# Reading an Interface: A Minibinder on ADP-Ribose Pyrophosphatase

The target is ADP-ribose pyrophosphatase from Cyanophyceae, an enzyme that splits ADP-ribose; the sequence shown may be one domain of it. No laboratory measurements enter here: structures and binding effects alike are computational predictions.

Target sequence: MWRYAQVLIRLLLRRPLSAVTVIPVLSDGSLVLVKRQDTGQWSLPGGLIDWGETIEITASRELQEETGLRLIKIDRLVGVYSSPDRDPRMHSITISLVVKAEGHLLVGDRQEISQVQAFLPEHLPLGKLSHDHDRQLQDFFRGETIIS

The binder is a 72-residue minibinder of three helices.

Starting binder: STEESIEILKEFLKEAEPAILPLVKEEGYSVKDLFRLLFNYAVYVFYGNGLLTYEQIKKIIKEAKDEFKAKN

In silico complex, binder last:
Amino acid sequence: MWRYAQVLIRLLLRRPLSAVTVIPVLSDGSLVLVKRQDTGQWSLPGGLIDWGETIEITASRELQEETGLRLIKIDRLVGVYSSPDRDPRMHSITISLVVKAEGHLLVGDRQEISQVQAFLPEHLPLGKLSHDHDRQLQDFFRGETIIS
Amino acid sequence: STEESIEILKEFLKEAEPAILPLVKEEGYSVKDLFRLLFNYAVYVFYGNGLLTYEQIKKIIKEAKDEFKAKN
């Protein structure tokens, strides 16, 4: 057993970390969210960027892994969200993308995701999403690109 | 050697498991995020020093993550 393994992991967590969130839009205009197993909160699909991945690759991989959907096209950048207080556990620099997606919804990682669901925009659970994902969705609807 | 580097990385991952479990269970970190941090660190150490290829590291980390999830 490593006496300092937890210290090493915490040191790795102190660096700013690159991440992607994805706003997946289906052909009927519905948006897809995932429900977190640990908190029961809805959130945007996404995750940390692996070394060697472009943002497009990360977005496609995370979307498929968490929702079963295929990324068809990145429509645009919604924003870059970098404030350290967005997540008390880690400081992420998150690139948020709106994408066109298709396919059948499937929970791809049951340890992290309990549910995947499509919502018509008027039925989104705004005010109840994890971290700053409500803000990311609201910024998307305003149609502006945000740097914050 | 390549085989020695593989064994060092695998041993590190097995010894990291007891440190990861309380972070997941008690502090709410995701298994996926923690193993991505370990992957990026392994790339820095092993790929950056020419000891393992990117694909070897990717495979070893994925296998360790899958084993961790199966056990816990």
């Amino acid at each position: 057993m490593w006496r300092y393994a937890q210290v090493l992991i915490r040191l790795l967590l102190r660096r700013p970390l690159s991440a992607v969130t994805v706003i997946p839009v289906l052909s009927d205009g519905s948006l897809v969210l995932v429900k977190r197993q640990d908190t029961g909160q809805w959130s945007l699909p996404g995750g940390l960027i692996d070394w060697g991945e472009t943002i497009e690759i990360t977005a496609s991989r995370e979307l498929q892994e968490e929702t079963g959907l295929r990324l068809i096209k990145i429509d645009r950048l919604v924003g870059v969200y970098s404030s350290p207080d967005r997540d008390p556990r880690m400081h992420s620099i998150t690139i948020s993308l709106v994408v066109k997606a298709e396919g059948h919804l499937l929970v791809g990682d049951r340890q992290e995701i309990s549910q995947v669901q499509a919502f018509l925009p008027e039925h989104l659970p705004l005010g109840k999403l994890s971290h700053d994902h409500d803000r990311q969705l609201q910024d998307f609807f305003r149609g502006e690109t945000i740097i914050s | 050697s390549t085989e020695e580097s593989i064994e060092i990385l695998k041993e590190f991952l097995k010894e990291a498991e007891p440190a990861i479990l309380p972070l997941v269970k008690e502090e709410g970190y995701s298994v996926k995020d923690l193993f991505r941090l370990l992957f990026n660190y392994a790339v820095y150490v092993f790929y950056g020093n020419g000891l393992l290829t990117y694909e070897q590291i990717k495979k070893i980390i994925k296998e360790a993550k899958d084993e961790f999830k199966a056990k816990n």

The site has a greasy side and a polar side. The target's first helix offers Leu8, Ile9, Leu12 and Leu13, with Arg10 among them. Beyond it lie the loop residues Asp50 and Trp51, the acidic Glu62 and Glu66, and a rim formed by Arg89, Met90, Asp109 and Glu112. In the starting model, binder helices 1 and 2 cover most of this surface, while helix 3 reaches Trp51 and Asp109.

Each mutant below is compared with the reference, meaning the best design so far.

## Helix 1 and the middle of helix 2

Q: Binder positions 36 and 43 both lie on helix 2. What does Arg36Ser + Val43Met do?

A: Predicted affinity rises strongly, and this mutant becomes the reference. Arg36 packs on the target's Leu48 and Asp50 and forms salt bridges with Asp50, Glu62 and Glu65, but it also sits near the target's Arg61. Ser36 keeps the Leu48 contact and hydrogen-bonds to Asp50. Met43 still packs on Trp51, as Val43 does. Relief from the like charge of Arg61 may help, though the two replacements are not separated.

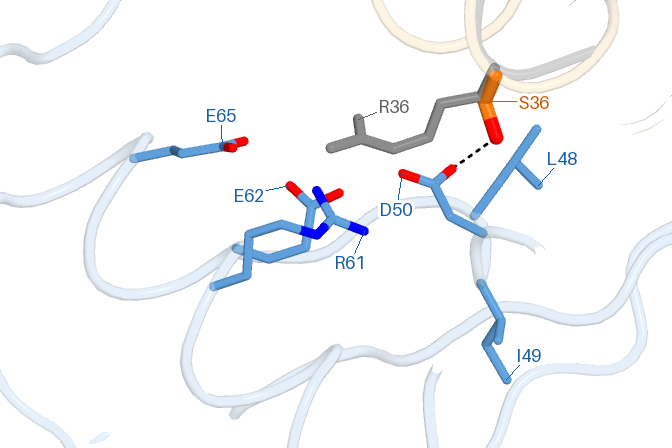
Arg36Ser near the target's Leu48, Asp50 and Arg61, with the old side chain gray, the new one orange and the target's residues blue. Here and below, any dashes link polar atoms that lie close in one sampled model; only those that persist from model to model count as bonds in the text.

Q: Glu27 ends helix 1, and Leu34 sits on helix 2 facing the target's Leu13. How does Glu27Arg + Leu34Phe fare?

A: The predicted effect is strongly negative, so the reference stays. Glu27 forms a salt bridge with the target's Arg10; Arg27 loses it and only grazes Arg89. Phe34 keeps Leu13 and adds Ile9. The likelier problem is therefore the reversed charge at position 27, beside a basic patch of the target.

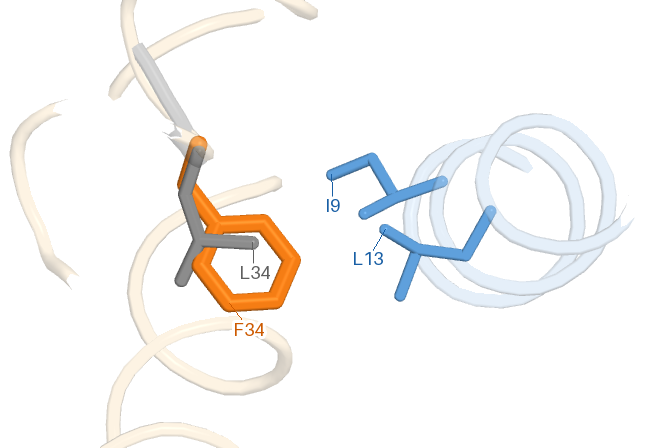
Leu34Phe beside the target's Ile9 and Leu13.

Q: Phe12 lies on helix 1 against the target's Leu8, and Tyr29 lies in the loop between helices 1 and 2. What follows from Phe12Gln + Tyr29Val?

A: This mutant is strongly disfavored by the calculation, and the reference is unchanged. Gln12 gives up Leu8 for a slight touch on Trp2. Val29 has only weak contact with the target's Leu13, Arg89 and Met90, where Tyr29 packs firmly and hydrogen-bonds to the backbone of Arg89. Losing two aromatic side chains probably costs buried contact.

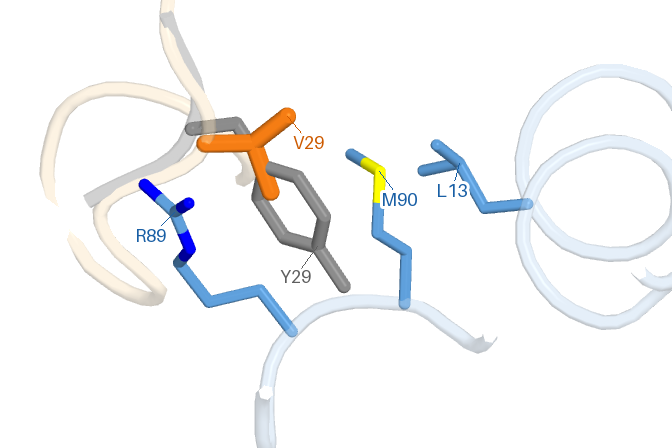
Tyr29Val near the target's Leu13, Arg89 and Met90.

Q: Glu15 and Leu23 are both on helix 1, the first near the target's Met1, the second near Ile9 and Arg10. What does Glu15Asp + Leu23Ala change?

A: Predicted affinity falls, and the reference holds. Asp15 moves its contact from Met1 to Trp2, while Ala23 loses even the light touch of Leu23. The neighboring Ala19 also leaves Trp2. Both new side chains are shorter, which may leave the helix less well packed.

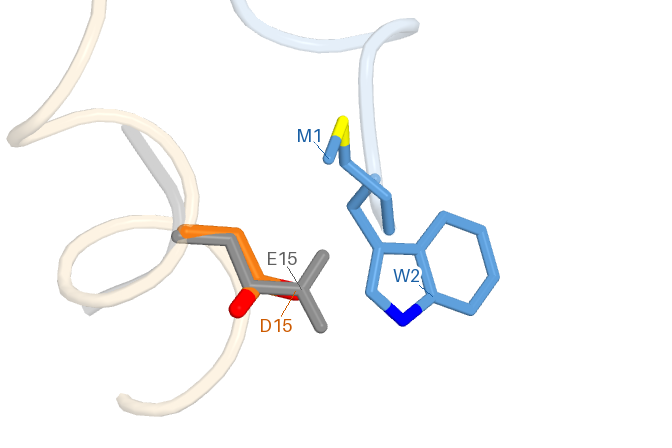
Glu15Asp near the target's Met1 and Trp2.

## The leucines of helix 2 and the loop before them

Q: Leu34 and Leu37 face the target's leucines, and Met43 faces Trp51. What happens with Leu34Lys + Leu37Lys + Met43Phe?

A: Predicted affinity drops sharply; the reference stays. Leu34 packs on Leu13, and Leu37 on Leu12, Leu13 and Leu17 of the target. In the mutant, none of the three new side chains is placed reliably, so their contacts cannot be read. Two charged lysines facing a greasy surface are a plausible cause, but Phe43 is not cleared of blame.

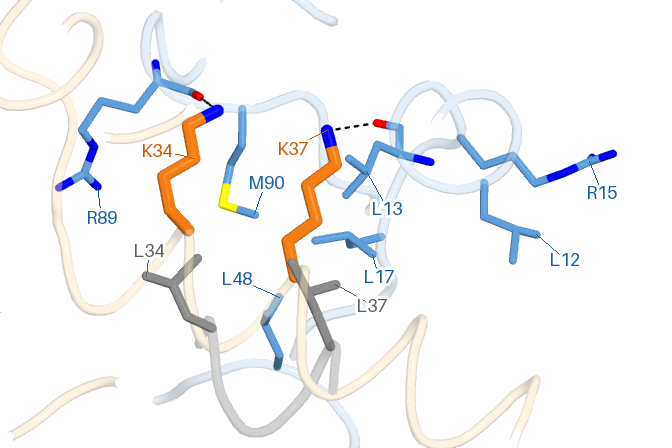
Leu34Lys and Leu37Lys near the target's Leu12, Leu13 and Leu17.

Q: Pro22 sits on helix 1 without steady target contact, a turn before Glu27. What does Pro22Val + Glu27Thr do?

A: The calculation disfavors it strongly, and the reference is kept. Val22 gains only faint touches on the target's Trp2, Gln6 and Arg10. Thr27 has no charge, so the salt bridge from position 27 to Arg10 is gone. The binder's Glu26 picks up a salt bridge with Arg10, evidently without making up the loss.

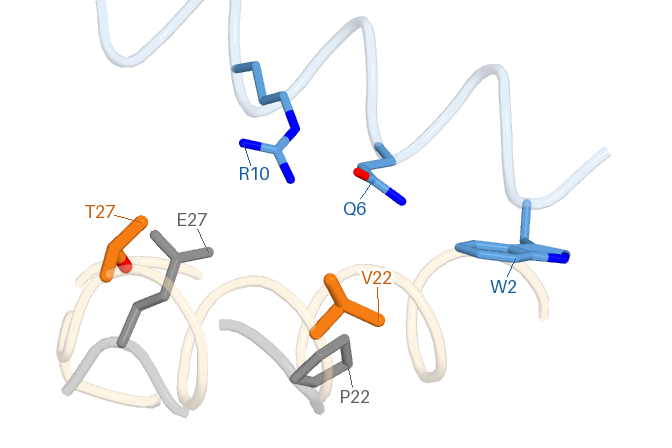
Pro22Val and Glu27Thr near the target's Trp2, Gln6 and Arg10.

Q: What does Tyr29Phe + Leu37Asp do, one replacement in the loop and one on helix 2?

A: The predicted effect is again strongly negative, with no change of reference. Neither new side chain has a trustworthy position. Before the change, Tyr29 packs on the target's Leu13, Arg89 and Met90, and Leu37 on Leu12, Leu13 and Leu17. An acid among those leucines is the likelier burden, but this mutant alone cannot tell.

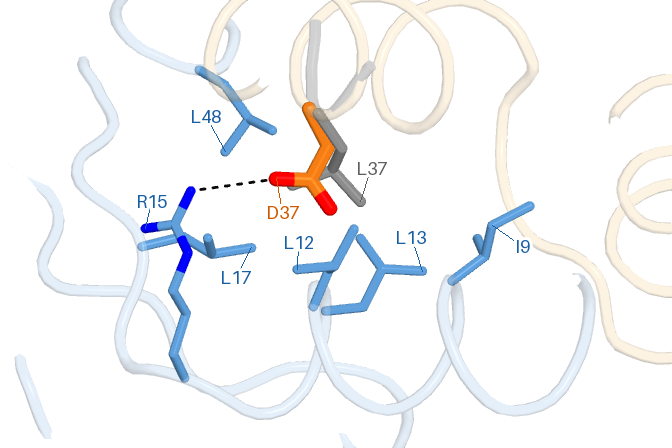
Leu37Asp near the target's Leu12, Leu13 and Leu17.

## From the helix 1 face to the far rim

Q: Glu15 touches the target's Met1, while Phe39 on helix 2 and Tyr54 on helix 3 touch Trp51. How does Glu15Met + Phe39His + Tyr54Phe score?

A: Predicted affinity falls, and the reference remains. Yet Met15 still packs on Met1, Phe54 still packs on Trp51, and His39 keeps Asp50 and Trp51 while adding a hydrogen bond to the backbone of Trp51. The contacts do not explain the loss.

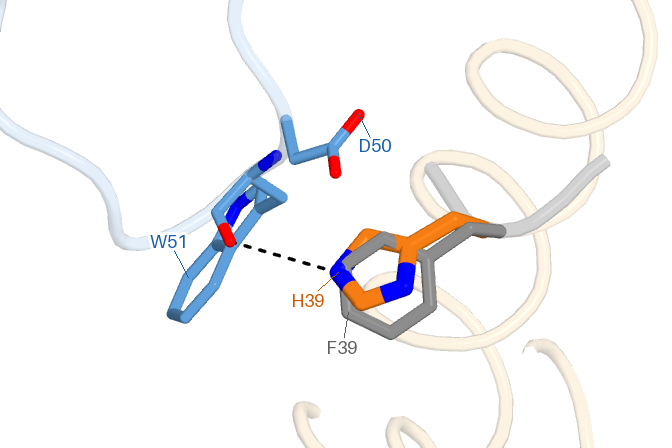
Phe39His near the target's Asp50 and Trp51.

Q: Ile20 lies on helix 1 near the target's Ile9, and Lys69 lies on helix 3 at the rim. What comes of Ile20Trp + Lys69Asn?

A: It is strongly disfavored by the calculation; the reference stands. Trp20 packs on Ile9, which Ile20 only brushes. Asn69 still packs on the target's Gln111, but loses the salt bridge with Asp109 and the backbone hydrogen bond to Gln111. Asn carries no charge to answer Asp109, which may matter more than the added packing.

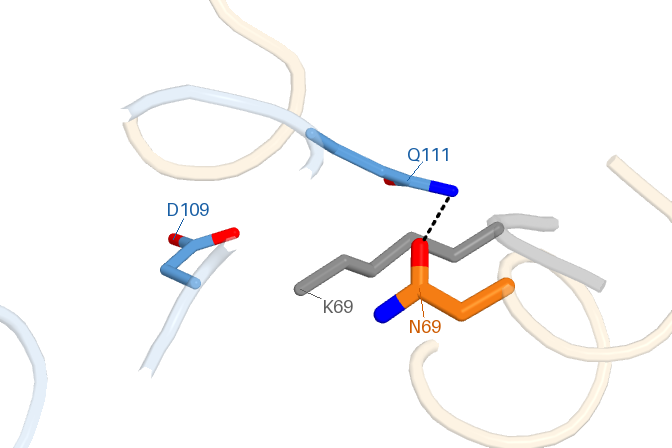
Lys69Asn near the target's Asp109 and Gln111.

Q: What does Leu23Val + Tyr29Glu + Leu37Gln do across helix 1, the loop and helix 2?

A: Predicted affinity falls steeply, leaving the reference as it is. All three new side chains are uncertain in the model. They replace a light touch from Leu23, the broad packing of Tyr29 and the leucine contacts of Leu37. Polar groups at positions 29 and 37 probably suit this greasy surface poorly.

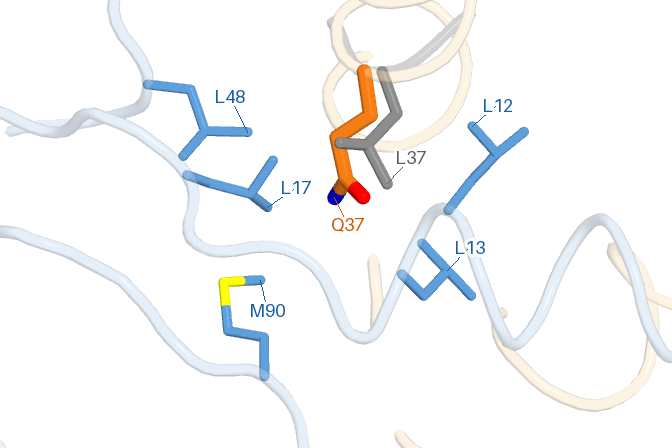
Leu37Gln near the target's Leu12, Leu13 and Leu17.

## The loop, Tyr41 and the Arg10 side

Q: Ser30 is in the loop near the target's Glu112, and Tyr41 on helix 2 packs on Leu8 and Leu12. What does Ser30Leu + Tyr41Phe do?

A: Predicted affinity rises, and the mutant becomes the new reference. Leu30 packs on Glu112, where Ser30 only grazes it. Phe41 keeps both leucine contacts without the hydroxyl of Tyr41, which may suit the greasy surroundings. Either replacement could carry the gain.

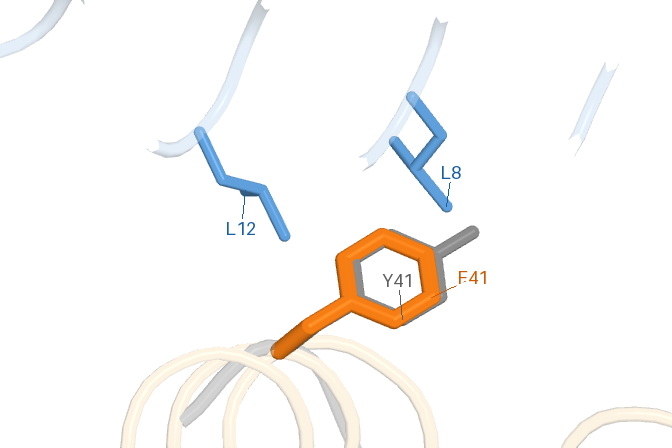
Tyr41Phe against the target's Leu8 and Leu12.

Q: Ala19 and Pro22 are on helix 1, and Tyr29 is in the loop. What is the effect of Ala19Tyr + Pro22Lys + Tyr29Phe?

A: The predicted effect is positive, and this mutant takes over as the reference. Ala19 packs on the target's Ala5 and Gln6; Tyr19 packs on Gln6, Ile9 and Arg10 and hydrogen-bonds to Arg10. Lys22 has no steady contact. Phe29 keeps Leu13, Arg89 and Met90 but loses the hydrogen bond to the backbone of Arg89. The larger reach of Tyr19 is a reasonable explanation, though not an isolated one.

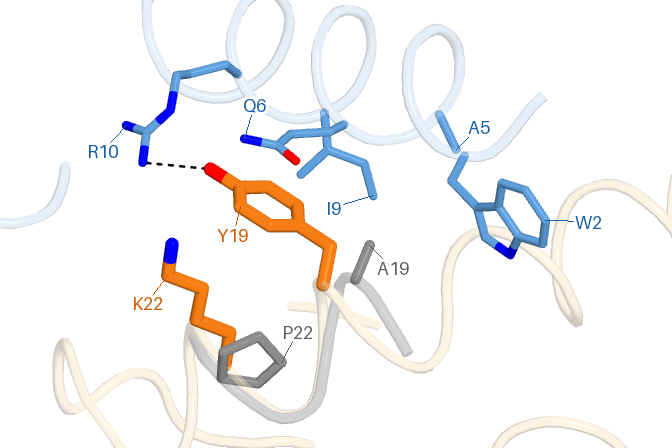
Ala19Tyr and Pro22Lys near the target's Gln6, Ile9 and Arg10.

Q: What does Phe29Arg + Lys69Asn do, in the loop and on helix 3?

A: It is strongly disfavored, so the reference is retained. Arg29 still packs on the target's Leu13 and Arg89 and hydrogen-bonds to the backbone of Arg89, but it lies close to Arg10, a like charge. Asn69 again lacks the salt bridge with Asp109. Unfavorable charge at both places may contribute.

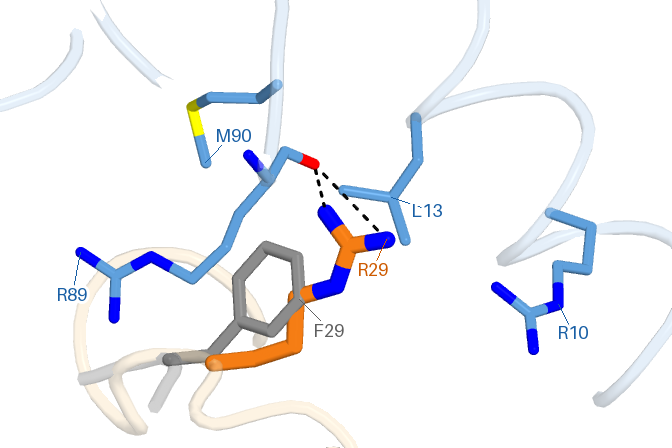
Phe29Arg near the target's Arg10, Leu13 and Arg89.

## Helix 2, Trp51 and their neighbors

Q: How does Leu37Ala + Tyr54His compare, on helices 2 and 3?

A: Predicted affinity falls; the reference does not move. Ala37 merely skims the target's Leu12, Leu13 and Leu48, and His54 has only a weak touch on Trp51 where Tyr54 packs. Smaller side chains probably bury less surface here.

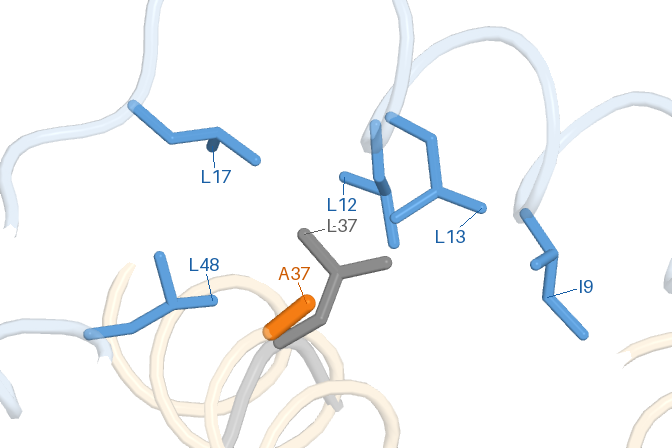
Leu37Ala near the target's Leu12, Leu13 and Leu17.

Q: Tyr19 is on helix 1 by Arg10, and Asn40 on helix 2 by Asp50. What does Tyr19Lys + Asn40His do?

A: The calculation gives a large drop, and the reference stays. Lys19 leaves the target's Gln6, Ile9 and Arg10 for Trp2. His40 packs on Trp51 but loses Asn40's hydrogen bonds to the backbone of Ile49 and Trp51. The lost polar and packing contacts fit the result, without showing which weighs more.

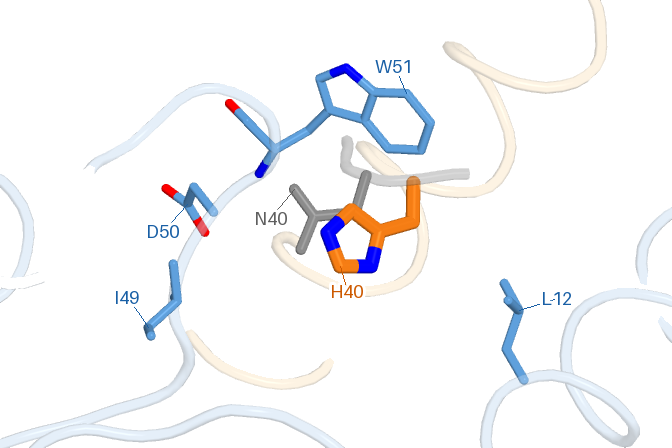
Asn40His near the target's Ile49, Asp50 and Trp51.

Q: What does Phe39Tyr + Asn40Asp do on helix 2?

A: The predicted effect is negative, and the reference is kept. Tyr39 holds Asp50 and Trp51 and gains a hydrogen bond to the backbone of Trp51. Asp40 keeps one such bond, to Trp51, but loses the one to Ile49 and sits near the target's Asp50. That like charge is a probable cost.

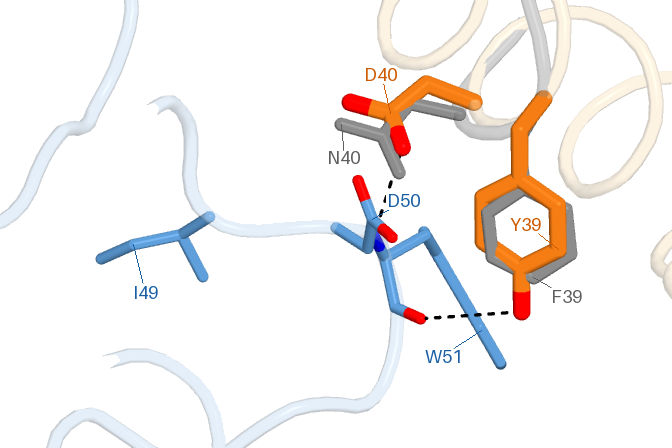
Phe39Tyr and Asn40Asp near the target's Ile49, Asp50 and Trp51.

Q: What does Leu37Asp + Tyr54Ser do?

A: Predicted affinity falls sharply, with the reference unchanged. Asp37 forms a salt bridge with the target's Arg15 but gives up Leu12, Leu13 and Leu17. Ser54 has no steady contact, so the packing on Trp51 is lost. One new salt bridge apparently does not repay the lost greasy contact.

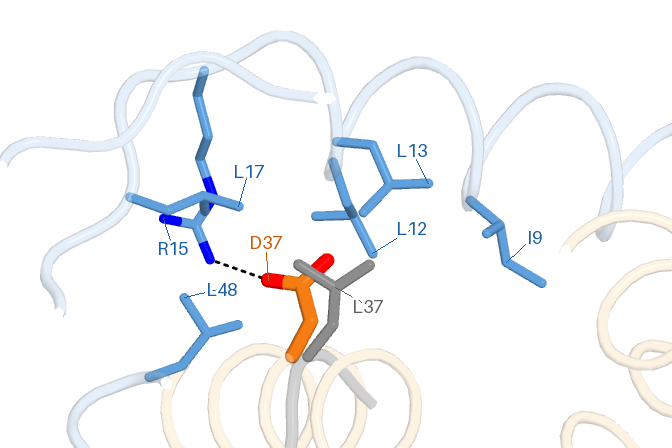
Leu37Asp near the target's Leu12, Leu13 and Arg15.

## What this target wants from a binder

The best design overall is the Ala19Tyr + Pro22Lys + Tyr29Phe mutant, which also carries Arg36Ser, Val43Met, Ser30Leu and Tyr41Phe. Its predicted affinity is far above that of the starting design, and its modelled interface is confident.

Final binder: STEESIEILKEFLKEAEPYILKLVKEEGFLVKDLFSLLFNFAMYVFYGNGLLTYEQIKKIIKEAKDEFKAKN

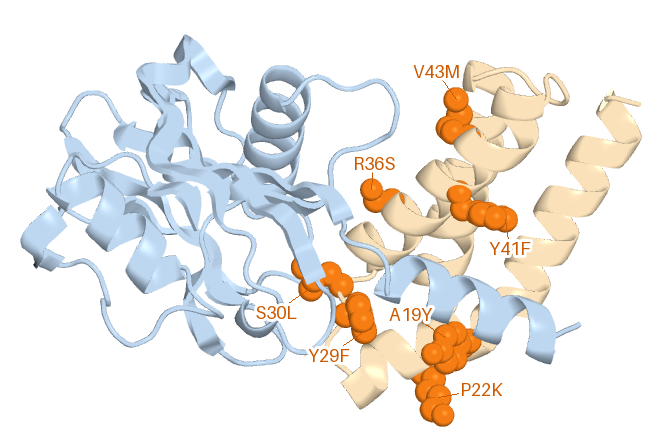
The whole final complex, with the target pale blue, the binder pale orange and the side chains that differ from the start shown as orange spheres.

The predictions favor a greasy core. Binder position 37 wants leucine against the target's Leu12, Leu13 and Leu17: every mutant with Lys, Asp, Gln or Ala there scores lower, always alongside another replacement. Phe12, Leu34 and Phe41 extend this core. Position 29 favors an aromatic side chain, and Phe serves in the best design; Val, Glu and Arg appear only in mutants that fall sharply.

Around the core, charge and polarity need matching. Glu27 suits the target's Arg10, Lys69 suits Asp109, and Tyr19 combines packing with a hydrogen bond to Arg10. Near Asp50 and Trp51, the predictions favor Ser36, Phe39, Asn40, Met43 and Tyr54.

What to avoid is charge among the leucines, like charge beside Arg10 or Asp50, and trimming side chains that fill the surface. Because every mutant combines replacements, these lessons are well-supported guesses about positions, not proofs, and whether any of these designs really binds remains unknown.